An antibody Fv against a KTSC domain, one mutant at a time

We start with an antibody Fv that sits across strands, loops and a short helix of a KTSC domain-containing protein from Alphaproteobacteria.

The target is: MPSTAISRIEYEPGTGTLDVRFQDSGRLYRYYDVPERVYAAFRKSVSKGRFFNDHIRDRYDFAHISADGPGRAAA

The starting design is: VH: EVQLQQSGTVLARPGASVKMSCKASGYTFTSRYLHWVKQRPGQGLEWIGTIFPGDGDTSYNQKFKGKAKLTAVTSASTAYMEVSSLTNEDSAVYYCTRRQYGPDGLMIYWGQGTSVTVSS VL: DVLMTQTPLSLPVSLGDQASISCRSSQSLLSSLGNNLLEWYLQKPGQSPKLLIYKASNRASGVPDRFSGSGSGTDFTLKISRVEAEDLGVYYCFQHNKGRTFGGGTKLEIK

Predicted structure:
Amino acid sequence: MPSTAISRIEYEPGTGTLDVRFQDSGRLYRYYDVPERVYAAFRKSVSKGRFFNDHIRDRYDFAHISADGPGRAAA
Amino acid sequence: EVQLQQSGTVLARPGASVKMSCKASGYTFTSRYLHWVKQRPGQGLEWIGTIFPGDGDTSYNQKFKGKAKLTAVTSASTAYMEVSSLTNEDSAVYYCTRRQYGPDGLMIYWGQGTSVTVSS
Amino acid sequence: DVLMTQTPLSLPVSLGDQASISCRSSQSLLSSLGNNLLEWYLQKPGQSPKLLIYKASNRASGVPDRFSGSGSGTDFTLKISRVEAEDLGVYYCFQHNKGRTFGGGTKLEIK
């Protein structure tokens, strides 16, 4: 499995919003309705990239975040 | 379409327990938090707690710990709330609600409410 | 333990009036992502609450543009530019930055 290098993770507990910045692209992705329990496991994981690919990437709605605001999440 | 259908009106005596239901349809029941809200007659709203049906994870308003118990039966797409040791203060309408954040904003779905009356 | 204070408790109006409802929190509602986690709801008699505004200033889908929310941190306002009969009911603010707390409500009613 190719690894996904993540440079930054931020989480908003009040909404379940998870921001993930990727090291190679510099792109910021916003994931919606991520349970706090999942974020806690993500934060503690040994490999952030593997955890993301296994538990986050395909499970939650998301958007790419630009200076003008979030884009529409891919289906 | 997302729908939350709650169980019917309950008349109960002090000291008893009531277990009410919230049947969900139109979405993947195990993938979203459900919240419960209390409203006493002529009074405002209080958040009780939340459950993630996929794993049964719960979080409660401290005021309701030991008073309310949240559970879910995933095969029936149904969440439950049990309110124990009933007093007049528990007479209220209880709502279940589901929130969904997304790039298009916030969507909120409410059940129609379950009325509980506690009387001797 | 965030306290929410709404004023006024009752707001009598004539149809067509402007209306303004205040909500103050005991702690800042500004989240780690820079959002004000404050919502406004309207509850009509016999109905479930309905979302009007989220993140302090964003109108929910289907909410008329005569409703607007403003404020940041601890002080928030809901304004209705021209009150219509369908706007009557009880308005609640709601914070979800630390725990979850409703305001006490403001009844919008005909004088």
């Amino acid at each position: 499995m190719p690894s996904t290098a993540i440079s930054r993770i931020e989480y908003e507990p009040g909404t379940g919003t998870l921001d993930v910045r990727f090291q190679d692209s510099g792109r910021l992705y916003r994931y919606y309705d991520v349970p706090e329990r999942v974020y806690a496991a993500f934060r503690k994981s040994v490999s952030k990239g593997r955890f993301f690919n296994d538990h986050i990437r395909d499970r939650y709605d998301f958007a790419h975040i630009s200076a003008d605001g979030p884009g529409r999440a891919a289906a | 379409e997302v729908q939350l259908q709650q169980s019917g009106t309950v008349l109960a005596r002090p000291g008893a327990s009531v277990k009410m239901s919230c049947k969900a349809s139109g979405y993947t029941f195990t993938s979203r938090y459900l919240h419960w809200v209390k409203q006493r007659p002529g009074q405002g709203l209080e958040w009780i707690g939340t459950i993630f049906p996929g794993d049964g994870d719960t979080s409660y308003n401290q005021k309701f710990k030991g008073k309310a118990k949240l559970t879910a039966v995933t095969s029936a797409s149904t969440a439950y709330m049990e309110v124990s040791s009933l007093t007049n203060e528990d007479s209220a309408v209880y709502y279940c609600t589901r929130r969904q954040y997304g790039p298009d904003g916030l969507m909120i779905y409410w059940g129609q409410g379950t009325s509980v009356t506690v009387s001797s | 333990d965030v306290l929410m204070t709404q004023t006024p408790l009752s707001l009598p109006v004539s149809l067509g009036d402007q209306a303004s409802i205040s909500c103050r929190s005991s702690q800042s509602l500004l989240s780690s992502l820079g959002n004000n986690l404050l919502e406004w709801y309207l509850q009509k008699p016999g109905q479930s609450p309905k979302l009007l505004i989220y993140k302090a200033s964003n109108r929910a889908s289907g909410v008329p543009d005569r409703f607007s929310g403003s404020g940041s941190g601890t002080d928030f306002t809901l304004k209705i530019s021209r009150v219509e009969a369908e706007d009557l009911g009880v308005y609640y603010c709601f914070q979800h930055n630390k725990g979850r707390t409703f305001g006490g409500g403001t009844k919008l009613e005909i004088k």

Nothing here has been assayed: structures and binding effects alike are computed. Numbering runs sequentially along each chain, and residues without a VH or VL label are the target's.

The first VL loop covers the strands around E12, with VL S31 and VL N35 hydrogen-bonding to that glutamate. VH sets aromatic rings on P35 and forms salt bridges to D33, R37 and R72.

Take VH Y33I/VL L33Q/VL L37G. The tyrosine rests on P35, VL L33 on E10, E12, T17 and D19, and VL L37 on E12, G14 and T15. This variant loses a great deal of predicted affinity. The model cannot place it reliably, perhaps because so much nonpolar surface goes at once.

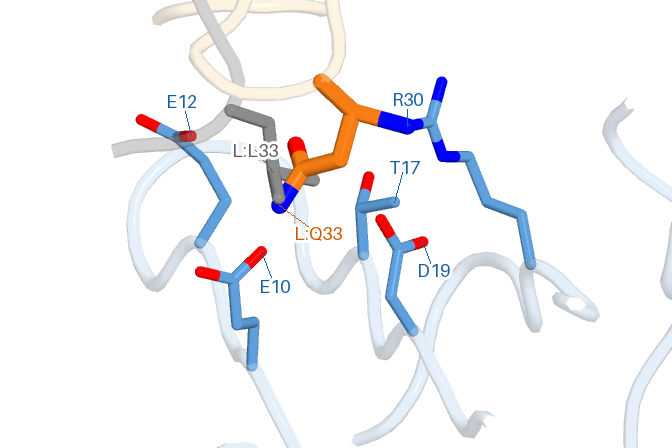
VL L33Q near E10, E12, T17 and D19, with old side chains gray, new ones orange and target residues blue. Only one of the repeated predictions is pictured each time, with dashes for its possible hydrogen bonds; the text goes by what most predictions agree on, which may be fewer bonds.

In VH F52Y/VL L33P, the phenylalanine lies against P35 and the leucine across the strands. The model says binding likely falls sharply. No dependable pose emerges; proline may distort the loop, though the added hydroxyl could also matter.

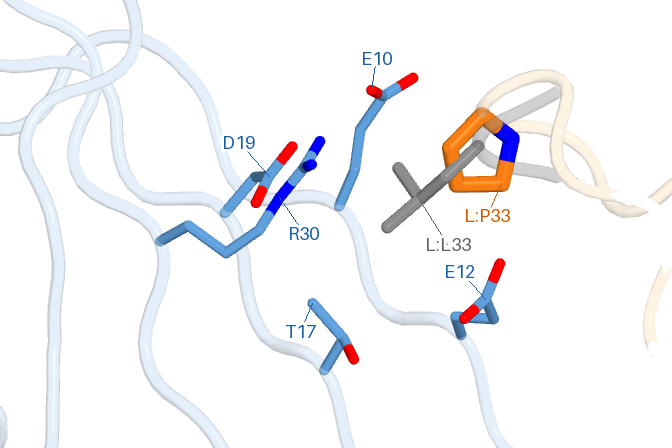
VL L33P, laid onto the earlier pose, near E10, E12, T17 and D19.

Next is VH R32Y/VH G102A/VL L37V. The arginine pairs with D33, the glycine grazes Y32, and the leucine covers E12, G14 and T15. Predicted engagement is reduced against the best design so far. Tyrosine meets D33 without a charge, alanine still grazes Y32, and valine reaches only E12. Lost charge pairing and shorter reach are plausible causes.

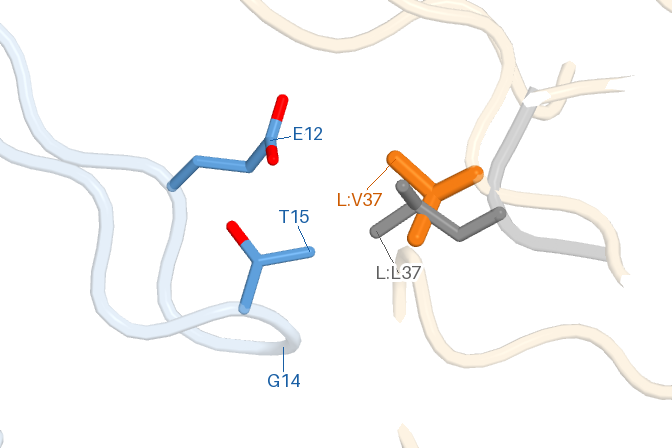
VL L37V beside E12, G14 and T15.

VH Y101A/VL L33Y/VL L37F changes both leucines and a tyrosine that touches T15 and bonds through its backbone to D33. The model leaves affinity far lower than before. The pose is uncertain, and rings may be too bulky for the leucine sites.

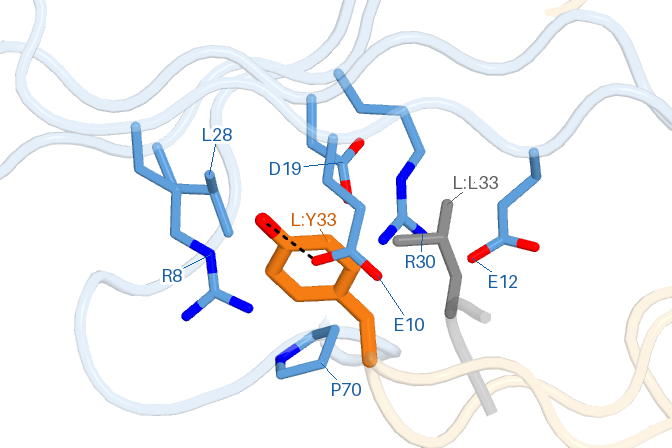
VL L33Y among E10, E12, D19 and R30.

Now VH Y101F/VL S31N alters that tyrosine and a serine bonded to E12. What we see in the model is much looser binding, with no trustworthy pose. Asparagine may be too long for the serine's bond.

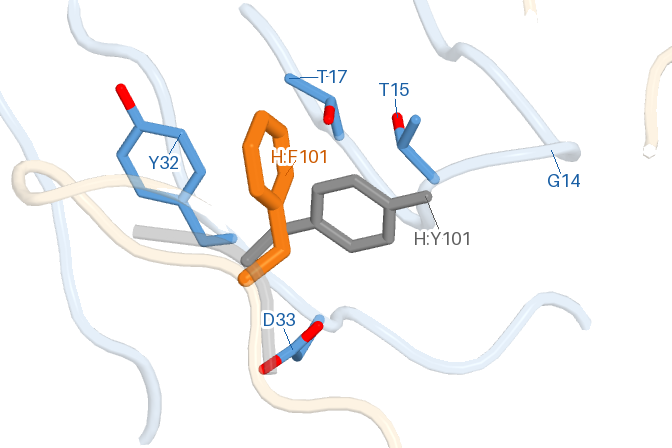
VH Y101F near T15, Y32 and D33.

VH Y101F/VH G102L/VL S32G repeats the tyrosine mutation, and changes the glycine by Y32 and a serine bonded to the Y11 backbone. It appears detrimental to predicted binding. Phenylalanine keeps T15 and leucine only brushes Y32, while the bonds to D33 and Y11 disappear, probably at a cost. Since a pose survives, VH Y101F alone seems unlikely to explain the previous collapse.

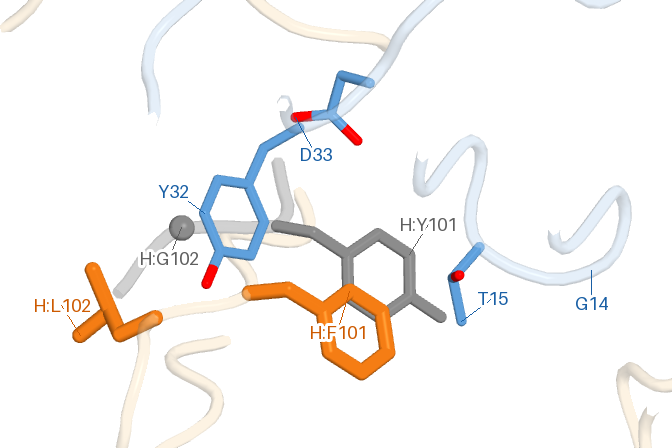
VH Y101F/VH G102L near T15, Y32 and D33.

VH R32G/VH Y33F replaces the partners of D33 and P35. This variant loses much of its computed affinity and has no settled pose. Glycine removes a salt bridge and may loosen the loop, but we cannot separate the two mutations.

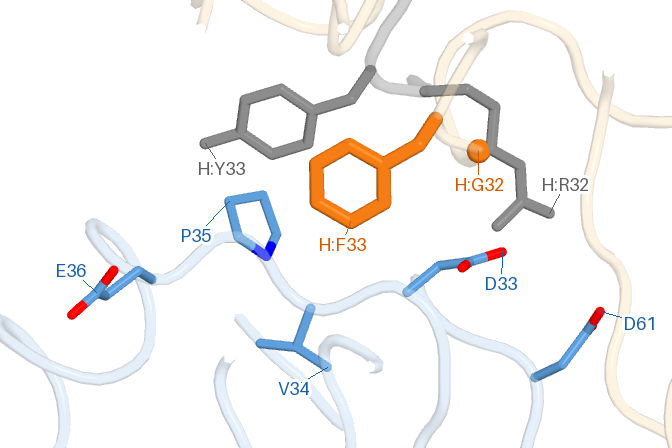
VH R32G/VH Y33F near D33, P35 and D61.

In VH D57W/VH Q100Y, the aspartate only skims R37, and the glutamine D33 and D61. The model says this likely diminishes binding greatly. It finds no convincing placement, so crowding by the rings is only a guess.

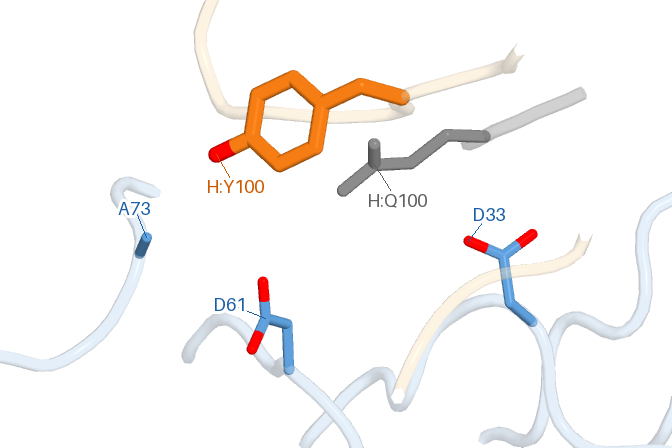
VH Q100Y near D33, D61 and A73.

Consider VH Y33A/VH D55F/VL H96L. The tyrosine sits on P35, the aspartate pairs with R37, and the histidine bonds to the G14 backbone. Predicted engagement improves, and this becomes the best design so far. The pose shifts: alanine touches D33 and bonds to it through the backbone, phenylalanine lies on R59, and leucine meets T15. The new packing may outweigh the lost polar contacts, including the VH R32 bridge to D33.

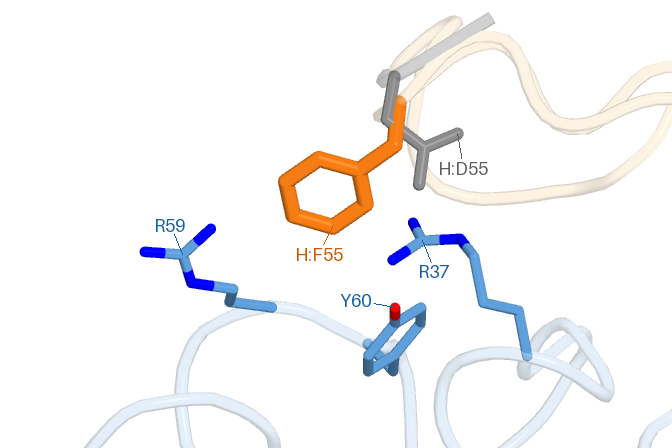
VH D55F near R37, R59 and Y60, with the old binder laid onto the new pose.

On that design, VH A33I/VL S32D changes the alanine on D33 and the serine bonded to Y11. The model puts affinity lower than before. The pose moves, isoleucine finds no stable partner, and aspartate barely reaches E10. An acid probably suits this acidic strand poorly.

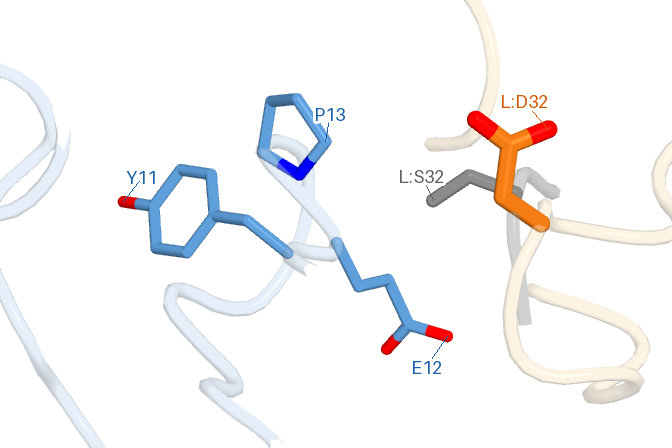
VL S32D beside Y11, E12 and P13.

VH S31D/VL L33K replaces a serine now bonded to D61 and the leucine on the strands. We see far looser modelled binding. Lysine gains a salt bridge to D19 but approaches R30, and aspartate faces D61, so repulsion at either site may be responsible.

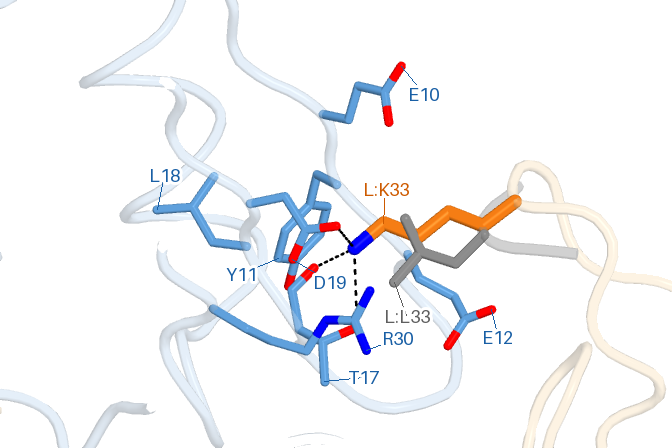
VL L33K among E10, E12, D19 and R30.

With VH S31R/VH D57H/VL L37I, we change that serine, an aspartate touching P35 and paired with R37, and the leucine on E12 and T15. The combination appears detrimental to computed binding. Arginine bridges to D61 and isoleucine keeps the leucine's contacts, but histidine gives up the R37 bridge, which may be the greater loss.

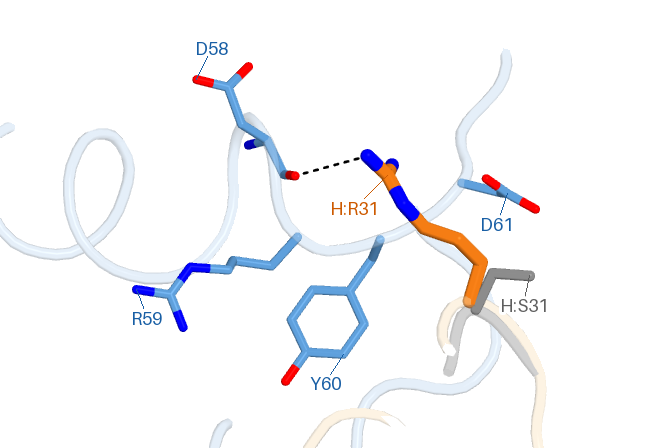
VH S31R beside D58, R59, Y60 and D61.

VH A33Y/VH P103S changes the alanine on D33 and a proline now without a lasting contact. This variant gains predicted affinity, and we carry it forward. In another shifted pose, the restored tyrosine spans D33 and P35, while VH R32 and VH F52 reach Y60. The wider packing may help, though serine, still clear of the target, could contribute through loop flexibility.

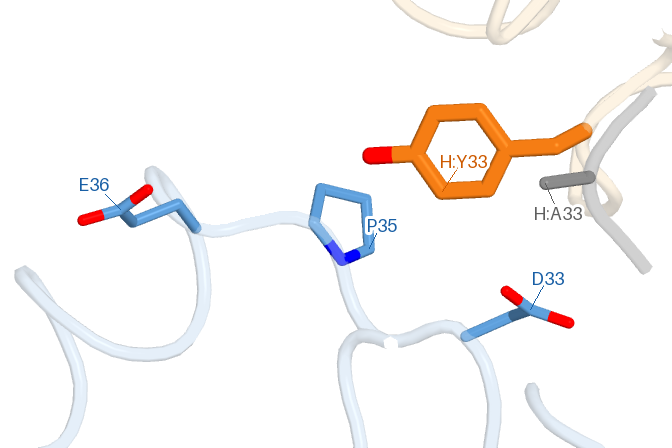
VH A33Y near D33, P35 and E36.

Then comes VH R32Y/VH Y101W/VL N35D. The arginine engages R59, Y60 and D61; the tyrosine touches Y32 and A75 and bonds to D61 through its backbone; the asparagine bonds to E12. The model says binding likely drops steeply. Tryptophan keeps Y32 and D61, but the arginine's salt bridge to D61 is gone. Aspartate pairs with R30 yet faces E12, so both charge changes are suspects.

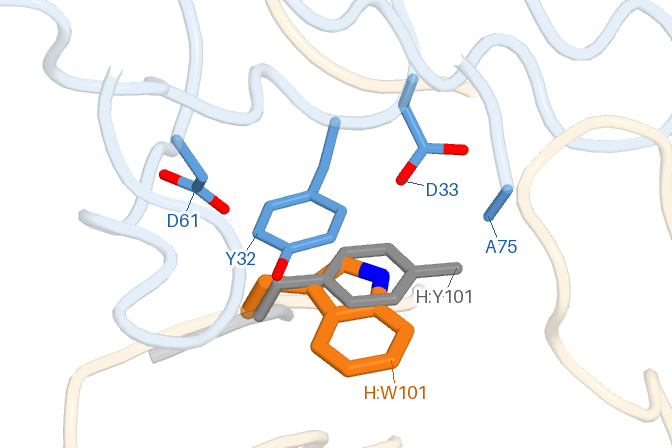
VH Y101W near Y32, D61 and A75.

In VH D57K/VH G105S/VL L33I, the aspartate pairs with R37, the glycine brushes A75, and the leucine spans the strands. Predicted engagement is greatly reduced. Lysine and serine hold no contact, and isoleucine loses T17 and D19. Reversing the charge by R37 and changing the leucine's shape could both hurt.

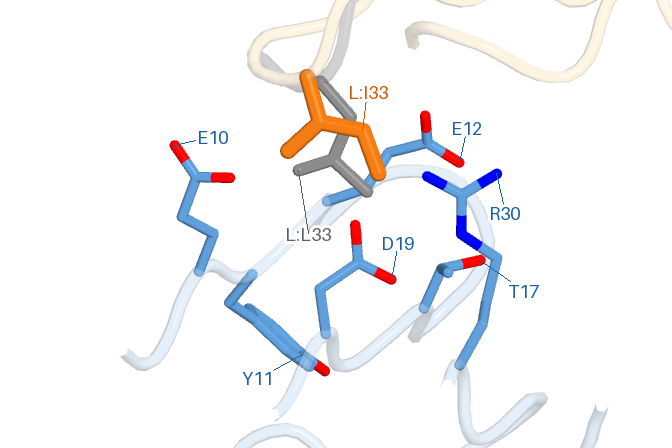
VL L33I near E10, E12, T17 and D19.

Take VH S31N/VH G102R/VL K55L. The serine grazes R59 and Y60, the glycine has no regular partner, and the lysine bonds to the A74 backbone while lying near R30. The model leaves affinity higher than before, so we keep all three. None makes a firm new contact. Relief of repulsion from R30 is a possible reason, but the contacts do not settle it.

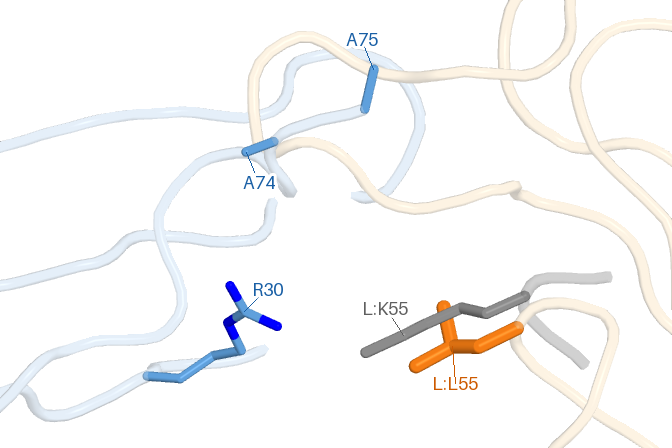
VL K55L near R30, A74 and A75.

VH Y33V/VL R100N replaces the ring on D33 and P35 and an arginine bonded to the G14 backbone. We see much looser binding in the model. Valine scarcely reaches P35, asparagine loses G14, and the pose shifts, breaking the VH R32 bridge to D61. Both shorter side chains probably lack the reach.

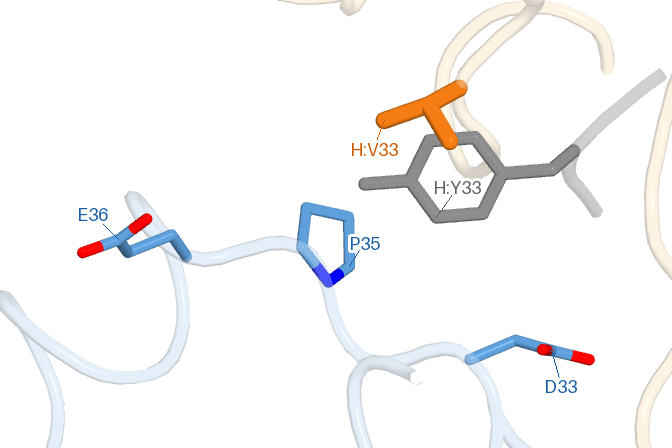
VH Y33V near D33, P35 and E36.

The best design overall carries VH S31N/VH D55F/VH G102R/VH P103S/VL K55L/VL H96L, with VH Y33 restored. It is predicted to bind far better than the start, with a confidently modelled interface.

Its sequence is: VH: EVQLQQSGTVLARPGASVKMSCKASGYTFTNRYLHWVKQRPGQGLEWIGTIFPGFGDTSYNQKFKGKAKLTAVTSASTAYMEVSSLTNEDSAVYYCTRRQYRSDGLMIYWGQGTSVTVSS VL: DVLMTQTPLSLPVSLGDQASISCRSSQSLLSSLGNNLLEWYLQKPGQSPKLLIYLASNRASGVPDRFSGSGSGTDFTLKISRVEAEDLGVYYCFQLNKGRTFGGGTKLEIK

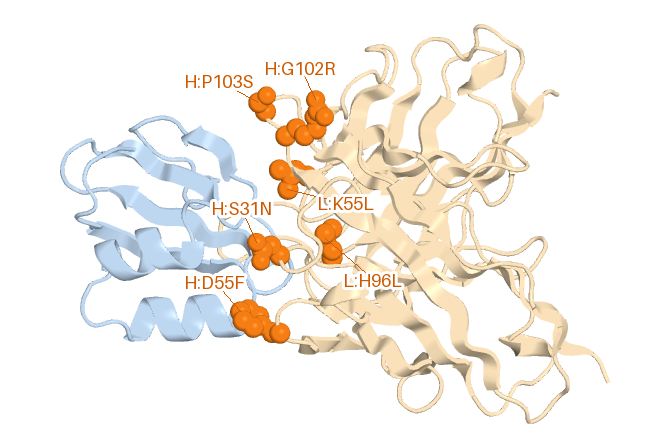
The final complex, target pale blue and binder pale orange, with side chains that differ from the start as orange spheres.

So what does this target want? Mutations always came in groups, so each preference is an inference. On the strands, the predictions favor leucines at VL 33 and VL 37, with neutral hydrogen-bonding side chains at VL S31, VL S32 and VL N35 for E12 and the Y11 backbone. Every mutant that changed VL L33 fared far worse. Nearby, VL L96 covers T15 and VL R100 reaches G14.

Around P35 they favor aromatics: VH Y33, VH F52 and VH F55, the last ending up on P35, R37 and V38, with VH Y101 on nearby Y32. They also favor opposite charges, VH R32 for D61 and VH D57 for R37. They disfavor acids facing E12 or D61, lysine near R30, and isoleucine or valine at VH 33. And a new salt bridge does not guarantee better predicted binding when existing contacts are lost along the way.